Side-chain choices for a minibinder against glycine dehydrogenase

The binder covers a mostly helical surface on glycine dehydrogenase from Enterobacterales. One target helix offers valine and methionine beside polar glutamine and serine, and another adds a largely hydrophobic patch. The stretch of chain between them contributes proline, further nonpolar side chains and several acidic ones.

The target sequence, possibly a single domain of the protein: MNNSAVQKPVSDAEIDALAEQVKKQIDQLFAAEAIHANAVQQQMLASHVRAMALRSLTGEPLPEVEAELFEDISPESMRLAQQVVDLFGNLPREETWLLSVHFEVAKSN

The starting binder, 68 residues long: REAFRRLREALRQKDIEAASKALVEVWNEIVRAEEEGELSHYEIMEMQIELLKLMLELHRLEVAARNQ

Computed backbone of the complex, before any changes:
Amino acid sequence: MNNSAVQKPVSDAEIDALAEQVKKQIDQLFAAEAIHANAVQQQMLASHVRAMALRSLTGEPLPEVEAELFEDISPESMRLAQQVVDLFGNLPREETWLLSVHFEVAKSN
Amino acid sequence: REAFRRLREALRQKDIEAASKALVEVWNEIVRAEEEGELSHYEIMEMQIELLKLMLELHRLEVAARNQ
Repeated sequence: MNNSAVQKPVSDAEIDALAEQVKKQIDQLFAAEAIHANAVQQQMLASHVRAMALRSLTGEPLPEVEAELFEDISPESMRLAQQVVDLFGNLPREETWLLSVHFEVAKSN
Repeated sequence: REAFRRLREALRQKDIEAASKALVEVWNEIVRAEEEGELSHYEIMEMQIELLKLMLELHRLEVAARNQ
């Protein structure tokens, strides 16, 4: 595994493998929390997780996001999102905010 | 794009049903754009983040409706 401090080319296979691993963890978390994402939500989440994997492996910066937009997301959704973001080990706190939207919206199903 | 405009308009009008429908349409457009390879990864991320912001707005409308 390459050092996260250095940007370098990565293969699609590496990105897909990391994304699949993390997505499986999310699926387990959703089952444990009784969260049932619909088909569109699952597609969006899978795509988002792959983008997170890409950013984690390549060092590509996350677009600007403001914390205020996420202030009323439930503590449970934020905590679960943080657990998942921590799996990558090198992603900024803003990733937790974005991912938590997926969890918050899915739990209302 | 046209789907984003419909989503924003439905949210402005607090029309939860219309917004839910438009959200799916926006997602389908993002998928098409990604599959066609016409947009950079950064552009796709920007569109997905915008959609997430609008999803959160829709969620807030749904919560507000339950509290009325």

The binder meets this surface with its second and third helices. Each step makes a mutation in the parent sequence, meaning the best design so far, and is compared with that parent. All structures and outcomes here are computed from models of the complex, with nothing measured.

Step 1. Binder Glu46, on the third helix, only grazes target Pro63. What does Glu46→Ala do? Prediction: The mutation is predicted to be harmless, and the parent sequence stays as it is. Alanine has no stable contact with the target, which suggests that the glutamate's light touch and negative charge contribute little.

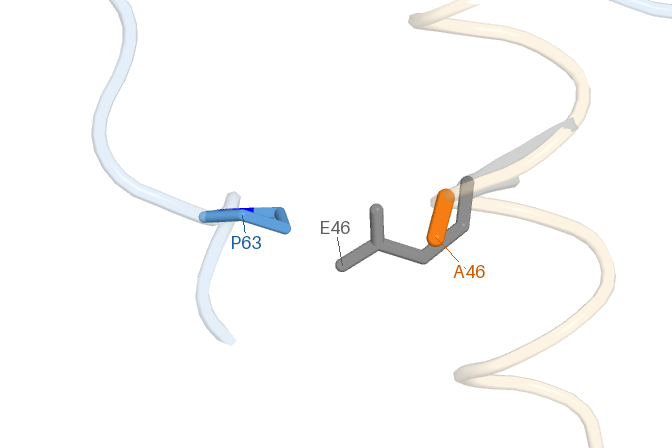
Glu46→Ala beside target Pro63, with the old side chain in gray, the new one in orange and the target in blue. The close-ups each come from a single predicted structure, whose polar contacts are dashed; the text follows the consensus of the predictions, so the two can differ.

Step 2. Binder Ile49, on the third helix, rests against target Pro63 and Leu98. How does Ile49→Gly fare? Prediction: It is expected to hurt, so Ile49 stays. Glycine reaches neither partner. Removing the branched hydrocarbon probably leaves a gap between the target's loop and helix, and glycine's flexibility may also weaken the binder helix.

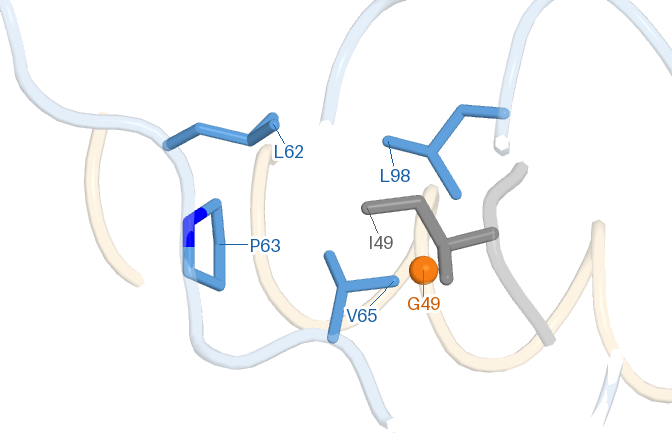
Ile49→Gly with target Leu62, Pro63, Val65 and Leu98.

Step 3. On the second helix, binder Trp27 lies against target Gln43, Met44 and Ser47 and forms a hydrogen bond with Gln43. What follows from Trp27→Phe? Prediction: This mutation is predicted to be helpful, and it enters the parent sequence. Phenylalanine covers the same residues without the hydrogen bond, while binder Leu51 loses contact with target Met44. The smaller ring may fit this helix face more comfortably, and the hydrogen bond appears dispensable.

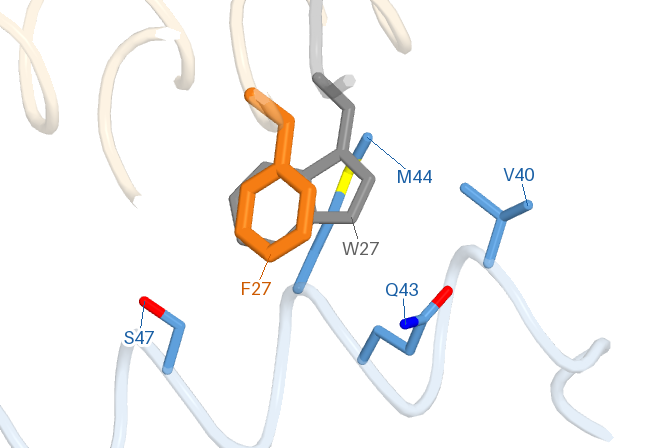
Trp27→Phe with target Val40, Gln43, Met44 and Ser47.

Step 4. Binder Met55, on the third helix, touches target Met44. What happens when Met55→Lys puts a charge there? Prediction: The change is predicted to be harmless but is not carried forward. Lysine contacts target Met44 and Val105. Its long hydrocarbon stem can plausibly stand in for methionine while the charged tip stays in water.

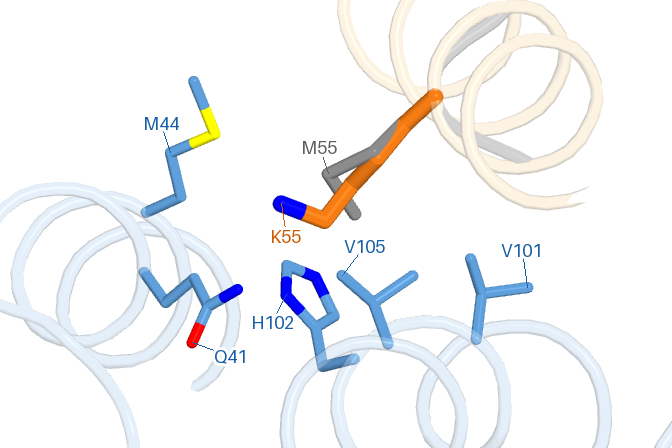
Met55→Lys with target Gln41, Met44, Val101, His102 and Val105.

Step 5. Binder Met45, on the third helix, meets target Arg55, Glu60 and Pro63. What is the effect of Met45→Ile? Prediction: It is expected neither to help nor to hurt, and the parent keeps methionine. The shorter, branched isoleucine still touches target Glu60 and Pro63 but misses Arg55, so that contact seems to matter little.

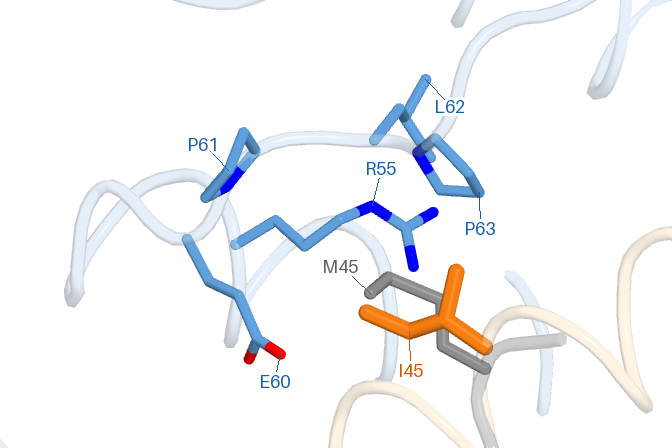
Met45→Ile with target Arg55 and the loop from Glu60 to Pro63.

Step 6. Binder Leu23, on the second helix, sits against target Met44. How does the design respond to Leu23→Phe? Prediction: The mutation is predicted to be harmful and is dropped. Phenylalanine still touches target Met44, binder Leu51 regains contact with that residue, and binder Gln48 forms a hydrogen bond to target Ser47. These contacts do not explain the decline, though the larger ring may crowd its surroundings.

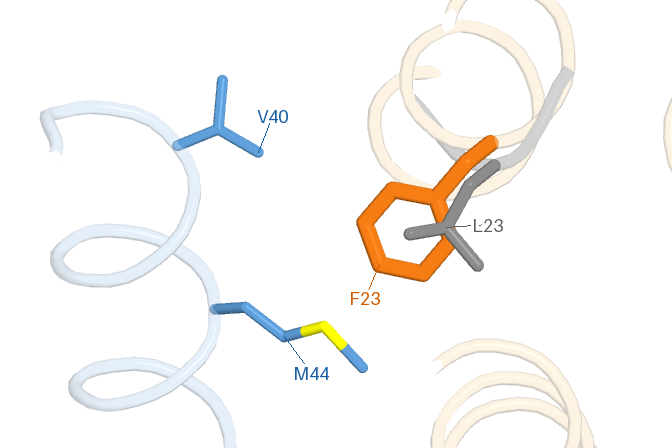
Leu23→Phe with target Val40 and Met44.

Step 7. Binder Tyr42, early in the third helix, leans on target Pro63. What comes of Tyr42→Ile? Prediction: Losing the ring is predicted to be harmless, with no change to the parent sequence. Isoleucine gives up the proline contact and only brushes target Glu60. Aromatic rings often pair well with proline, but this pairing appears optional.

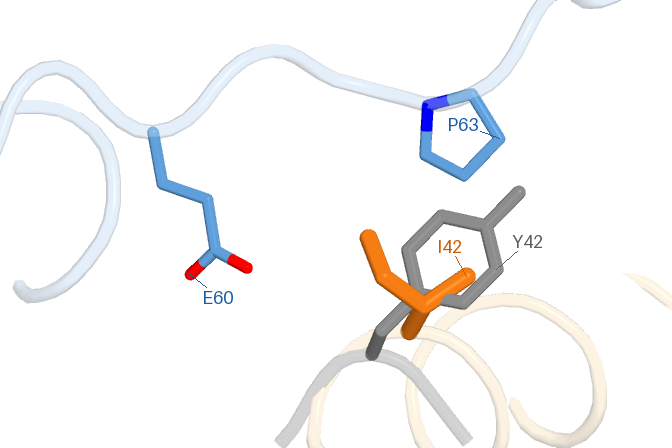
Tyr42→Ile with target Glu60 and Pro63.

Step 8. Binder Phe27 spans target Gln43, Met44 and Ser47. What does Phe27→Leu do? Prediction: Leucine is expected to hurt, and phenylalanine remains. The new side chain touches target Gln43 and Met44 but no longer Ser47. Binder Gln48 gains a hydrogen bond to that serine, and binder Leu51 meets target Met44. These additions apparently fail to make up for the broad, flat face of the ring.

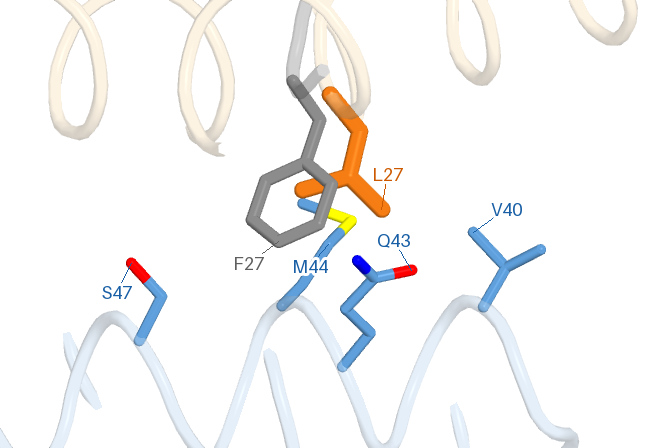
Phe27→Leu with target Val40, Gln43, Met44 and Ser47.

Step 9. With binder Phe27 again lying across target Gln43, Met44 and Ser47, how does Phe27→Val compare? Prediction: Valine is predicted to be harmless, though it does not replace phenylalanine in the parent. It touches target Val40, Gln43 and Met44. Binder Glu34 and Gln48 gain hydrogen bonds to target Ser47, with Gln48 also reaching its backbone, while binder Leu23 leaves target Met44. The altered packing and polar bonds may compensate for the missing ring. Since valine fares better than the larger leucine, size alone cannot account for this position.

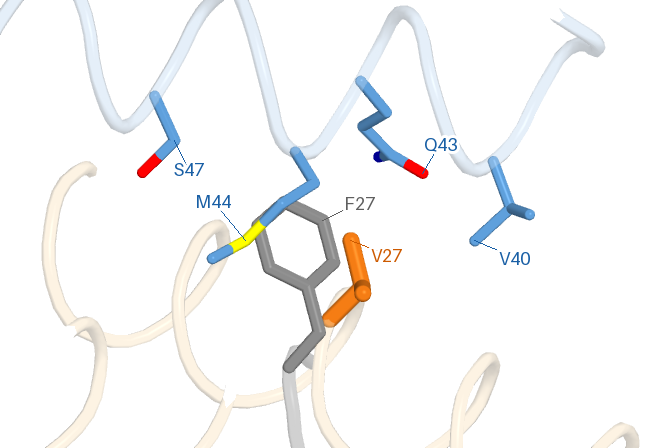
Phe27→Val with target Val40, Gln43, Met44 and Ser47.

Step 10. Binder Tyr42 still rests on target Pro63. What happens with Tyr42→Met? Prediction: The swap is predicted to be neutral, so tyrosine stays. Methionine preserves the proline contact. Isoleucine loses it with much the same result, which suggests that the design depends little on this piece of packing.

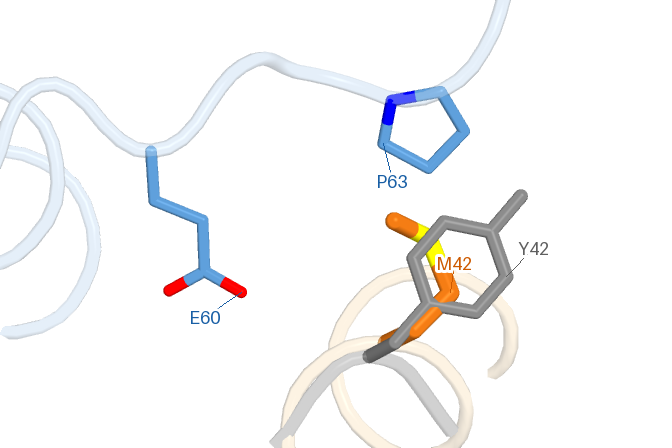
Tyr42→Met with target Glu60 and Pro63.

Step 11. Late in the third helix, binder Arg60 forms a salt bridge with target Asp72 and a hydrogen bond to the backbone of target Leu69. What is the result of Arg60→Gln? Prediction: It is predicted to be harmless, and the parent retains arginine. Glutamine replaces those interactions with a hydrogen bond to target Asp72. A neutral polar partner may be enough, perhaps because surrounding water limits the value of the charge pair.

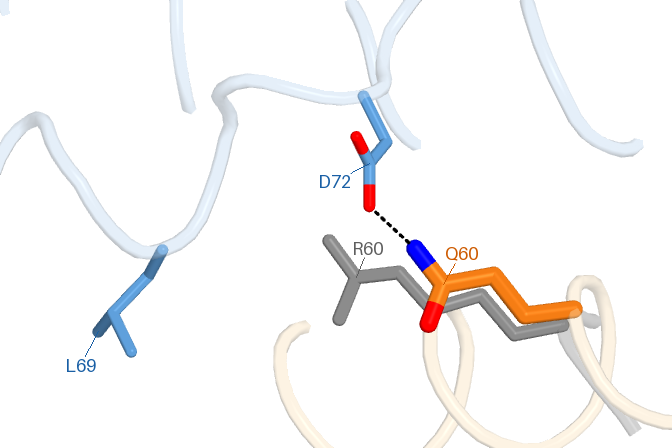
Arg60→Gln with target Leu69 and Asp72.

Step 12. Binder Glu38 lies in the loop between the second and third helices and has no lasting contact with the target. What does Glu38→Gly do? Prediction: It is expected neither to help nor to hurt and is left out of the parent. Glycine also stays clear of the target. The loop seems to tolerate both the lost charge and the added flexibility.

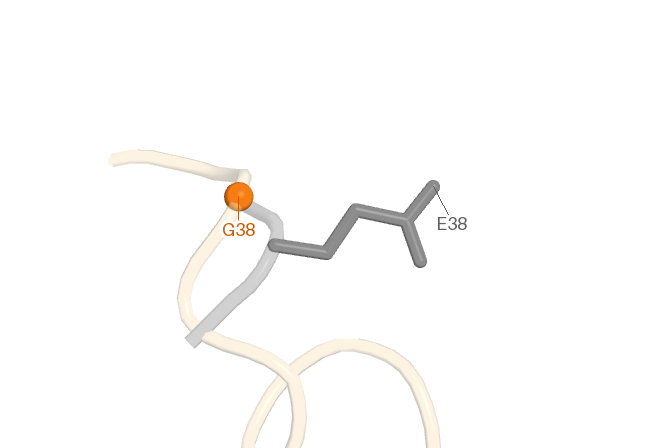
Glu38→Gly, with no target residue near enough to be drawn.

Step 13. The ring of binder Phe27 contacts target Gln43, Met44 and Ser47. What if Phe27→Ala leaves just a methyl group? Prediction: This is predicted to be harmful, so Phe27 is kept. Alanine touches target Met44, and both its backbone and binder Asn28 form hydrogen bonds with target Gln43. A methyl group probably buries too little of the target helix, even with this polar support.

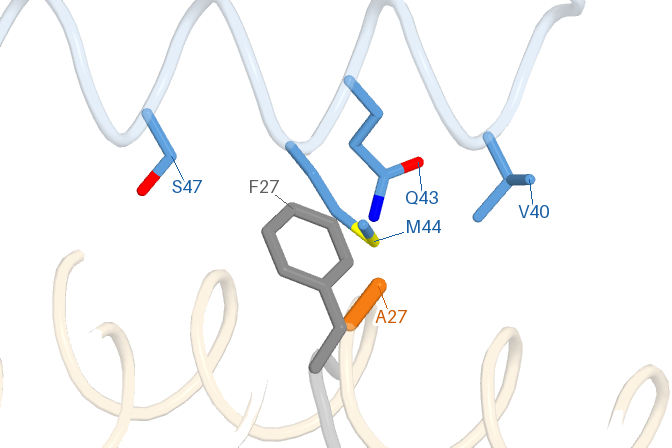
Phe27→Ala with target Val40, Gln43, Met44 and Ser47.

Step 14. In the current parent, binder Val24 on the second helix makes only glancing contact with target Val40 and Met44. How does Val24→Ala fare? Prediction: The mutation is expected to hurt and is set aside. Alanine keeps only a faint touch on target Val40, and farther away binder Tyr42 loses target Pro63. Valine may help set how the binder sits on the target, giving it more influence than its light contacts suggest.

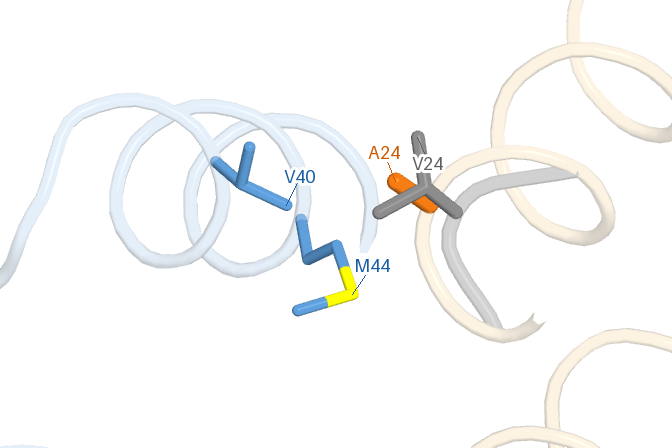
Val24→Ala with target Val40 and Met44.

Step 15. Binder Lys53, on the third helix, lies against target Leu69. What follows when Lys53→Glu reverses its charge? Prediction: The reversal is expected to help, and Glu53 joins Phe27 in the parent sequence. Glutamate keeps the contact with target Leu69, and binder Leu56 now reaches target Phe70. That added hydrophobic packing may account for the gain. No salt bridge appears for the glutamate, so the role of the charge itself is unclear.

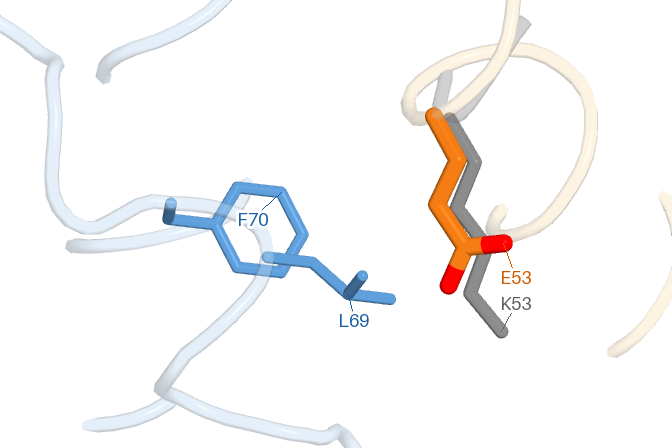
Lys53→Glu with target Leu69 and Phe70.

Step 16. Binder Glu38, in the loop, still makes no stable contact with the target. What is the effect of Glu38→Lys? Prediction: Lysine is predicted to be helpful and is carried forward. It has no stable target contact either, but other contacts shift. Binder Tyr42 gains target Pro61, binder Met45 trades target Glu60 for Leu62, and binder Gln48 forms a hydrogen bond to target Ser47. Glycine here is neutral in the earlier parent, so removing the acid is probably not the whole reason. A positive charge may suit this acidic target from a distance, or lysine may subtly reposition the loop.

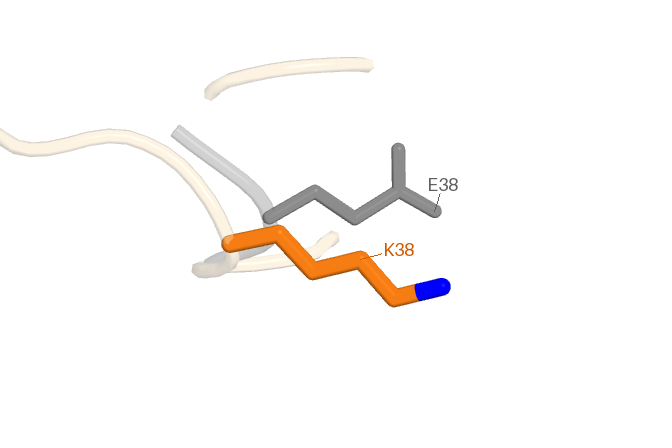
Glu38→Lys, with no target residue close enough to show.

Step 17. Binder Arg32, on the second helix, has no persistent partner on the target. What comes of Arg32→Glu? Prediction: This charge reversal is predicted to be harmless, and the parent is unchanged. Glutamate finds no partner either. The result suggests that the binder's net charge alone is a poor guide, and that the location of a charge matters.

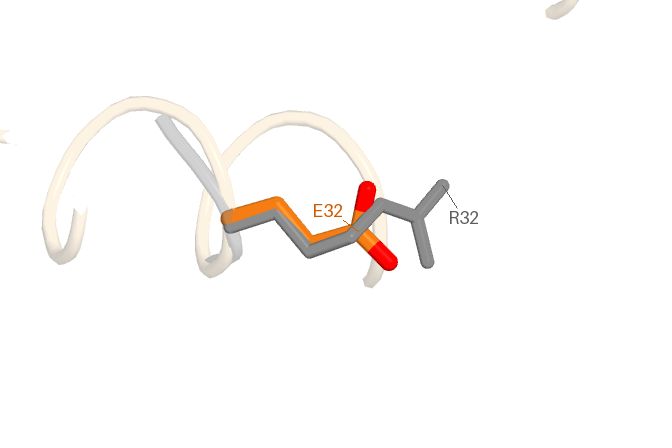
Arg32→Glu, with no target residue within drawing range.

Step 18. Binder Met45 now touches target Arg55, Leu62 and Pro63. What does Met45→Ala do? Prediction: Shortening the side chain is predicted to be harmless, although methionine stays in the parent. Alanine holds only the contact with target Pro63, and binder Gln48 loses its hydrogen bond to target Ser47. Together with the isoleucine result, this implies that a long side chain is unnecessary here, however well connected it looks.

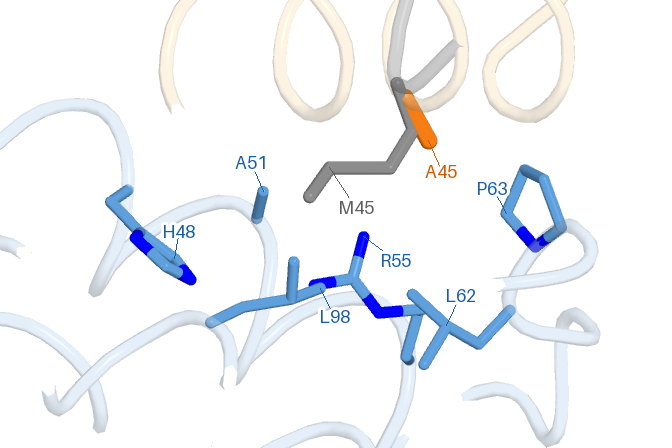
Met45→Ala with target His48, Ala51, Arg55, Leu62, Pro63 and Leu98.

The best design of the series carries Trp27→Phe + Glu38→Lys + Lys53→Glu. It is predicted to be far better than the starting binder, and its interface is modelled with confidence.

Its sequence: REAFRRLREALRQKDIEAASKALVEVFNEIVRAEEEGKLSHYEIMEMQIELLELMLELHRLEVAARNQ

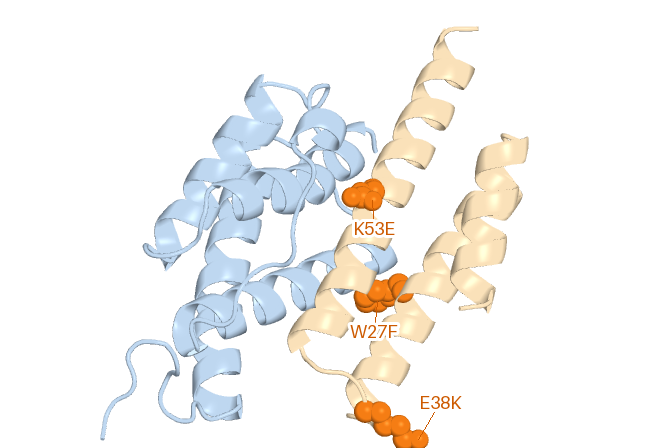
The whole final complex, with the target in pale blue, the binder in pale orange and the side chains that differ from the start as orange spheres.

Against this target, the predictions favor well-fitted hydrophobic side chains in two places. Facing target Val40, Gln43, Met44 and Ser47, the binder's second helix does best with Phe27, supported by Leu23 and Val24. Valine is a comparable option at binder position 27, where it comes with extra hydrogen bonds nearby. On the third helix, binder Ile49 bridges target Pro63 and Leu98. Binder Leu52, Leu56 and His59 extend the modelled interface across target residues including Phe70, Ile73, Val101 and Val105, though no step tests them.

Among charged positions, the predictions favor glutamate over lysine at binder position 53, and lysine over glutamate at loop position 38. Binder positions 32, 42, 45, 46, 55 and 60 accept the replacements tried, so neither the ring at 42 nor the salt bridge at 60 appears essential. The choices to avoid in the binder, as modelled, are glycine at 49, alanine at 24, phenylalanine at 23, and tryptophan, leucine or alanine at 27.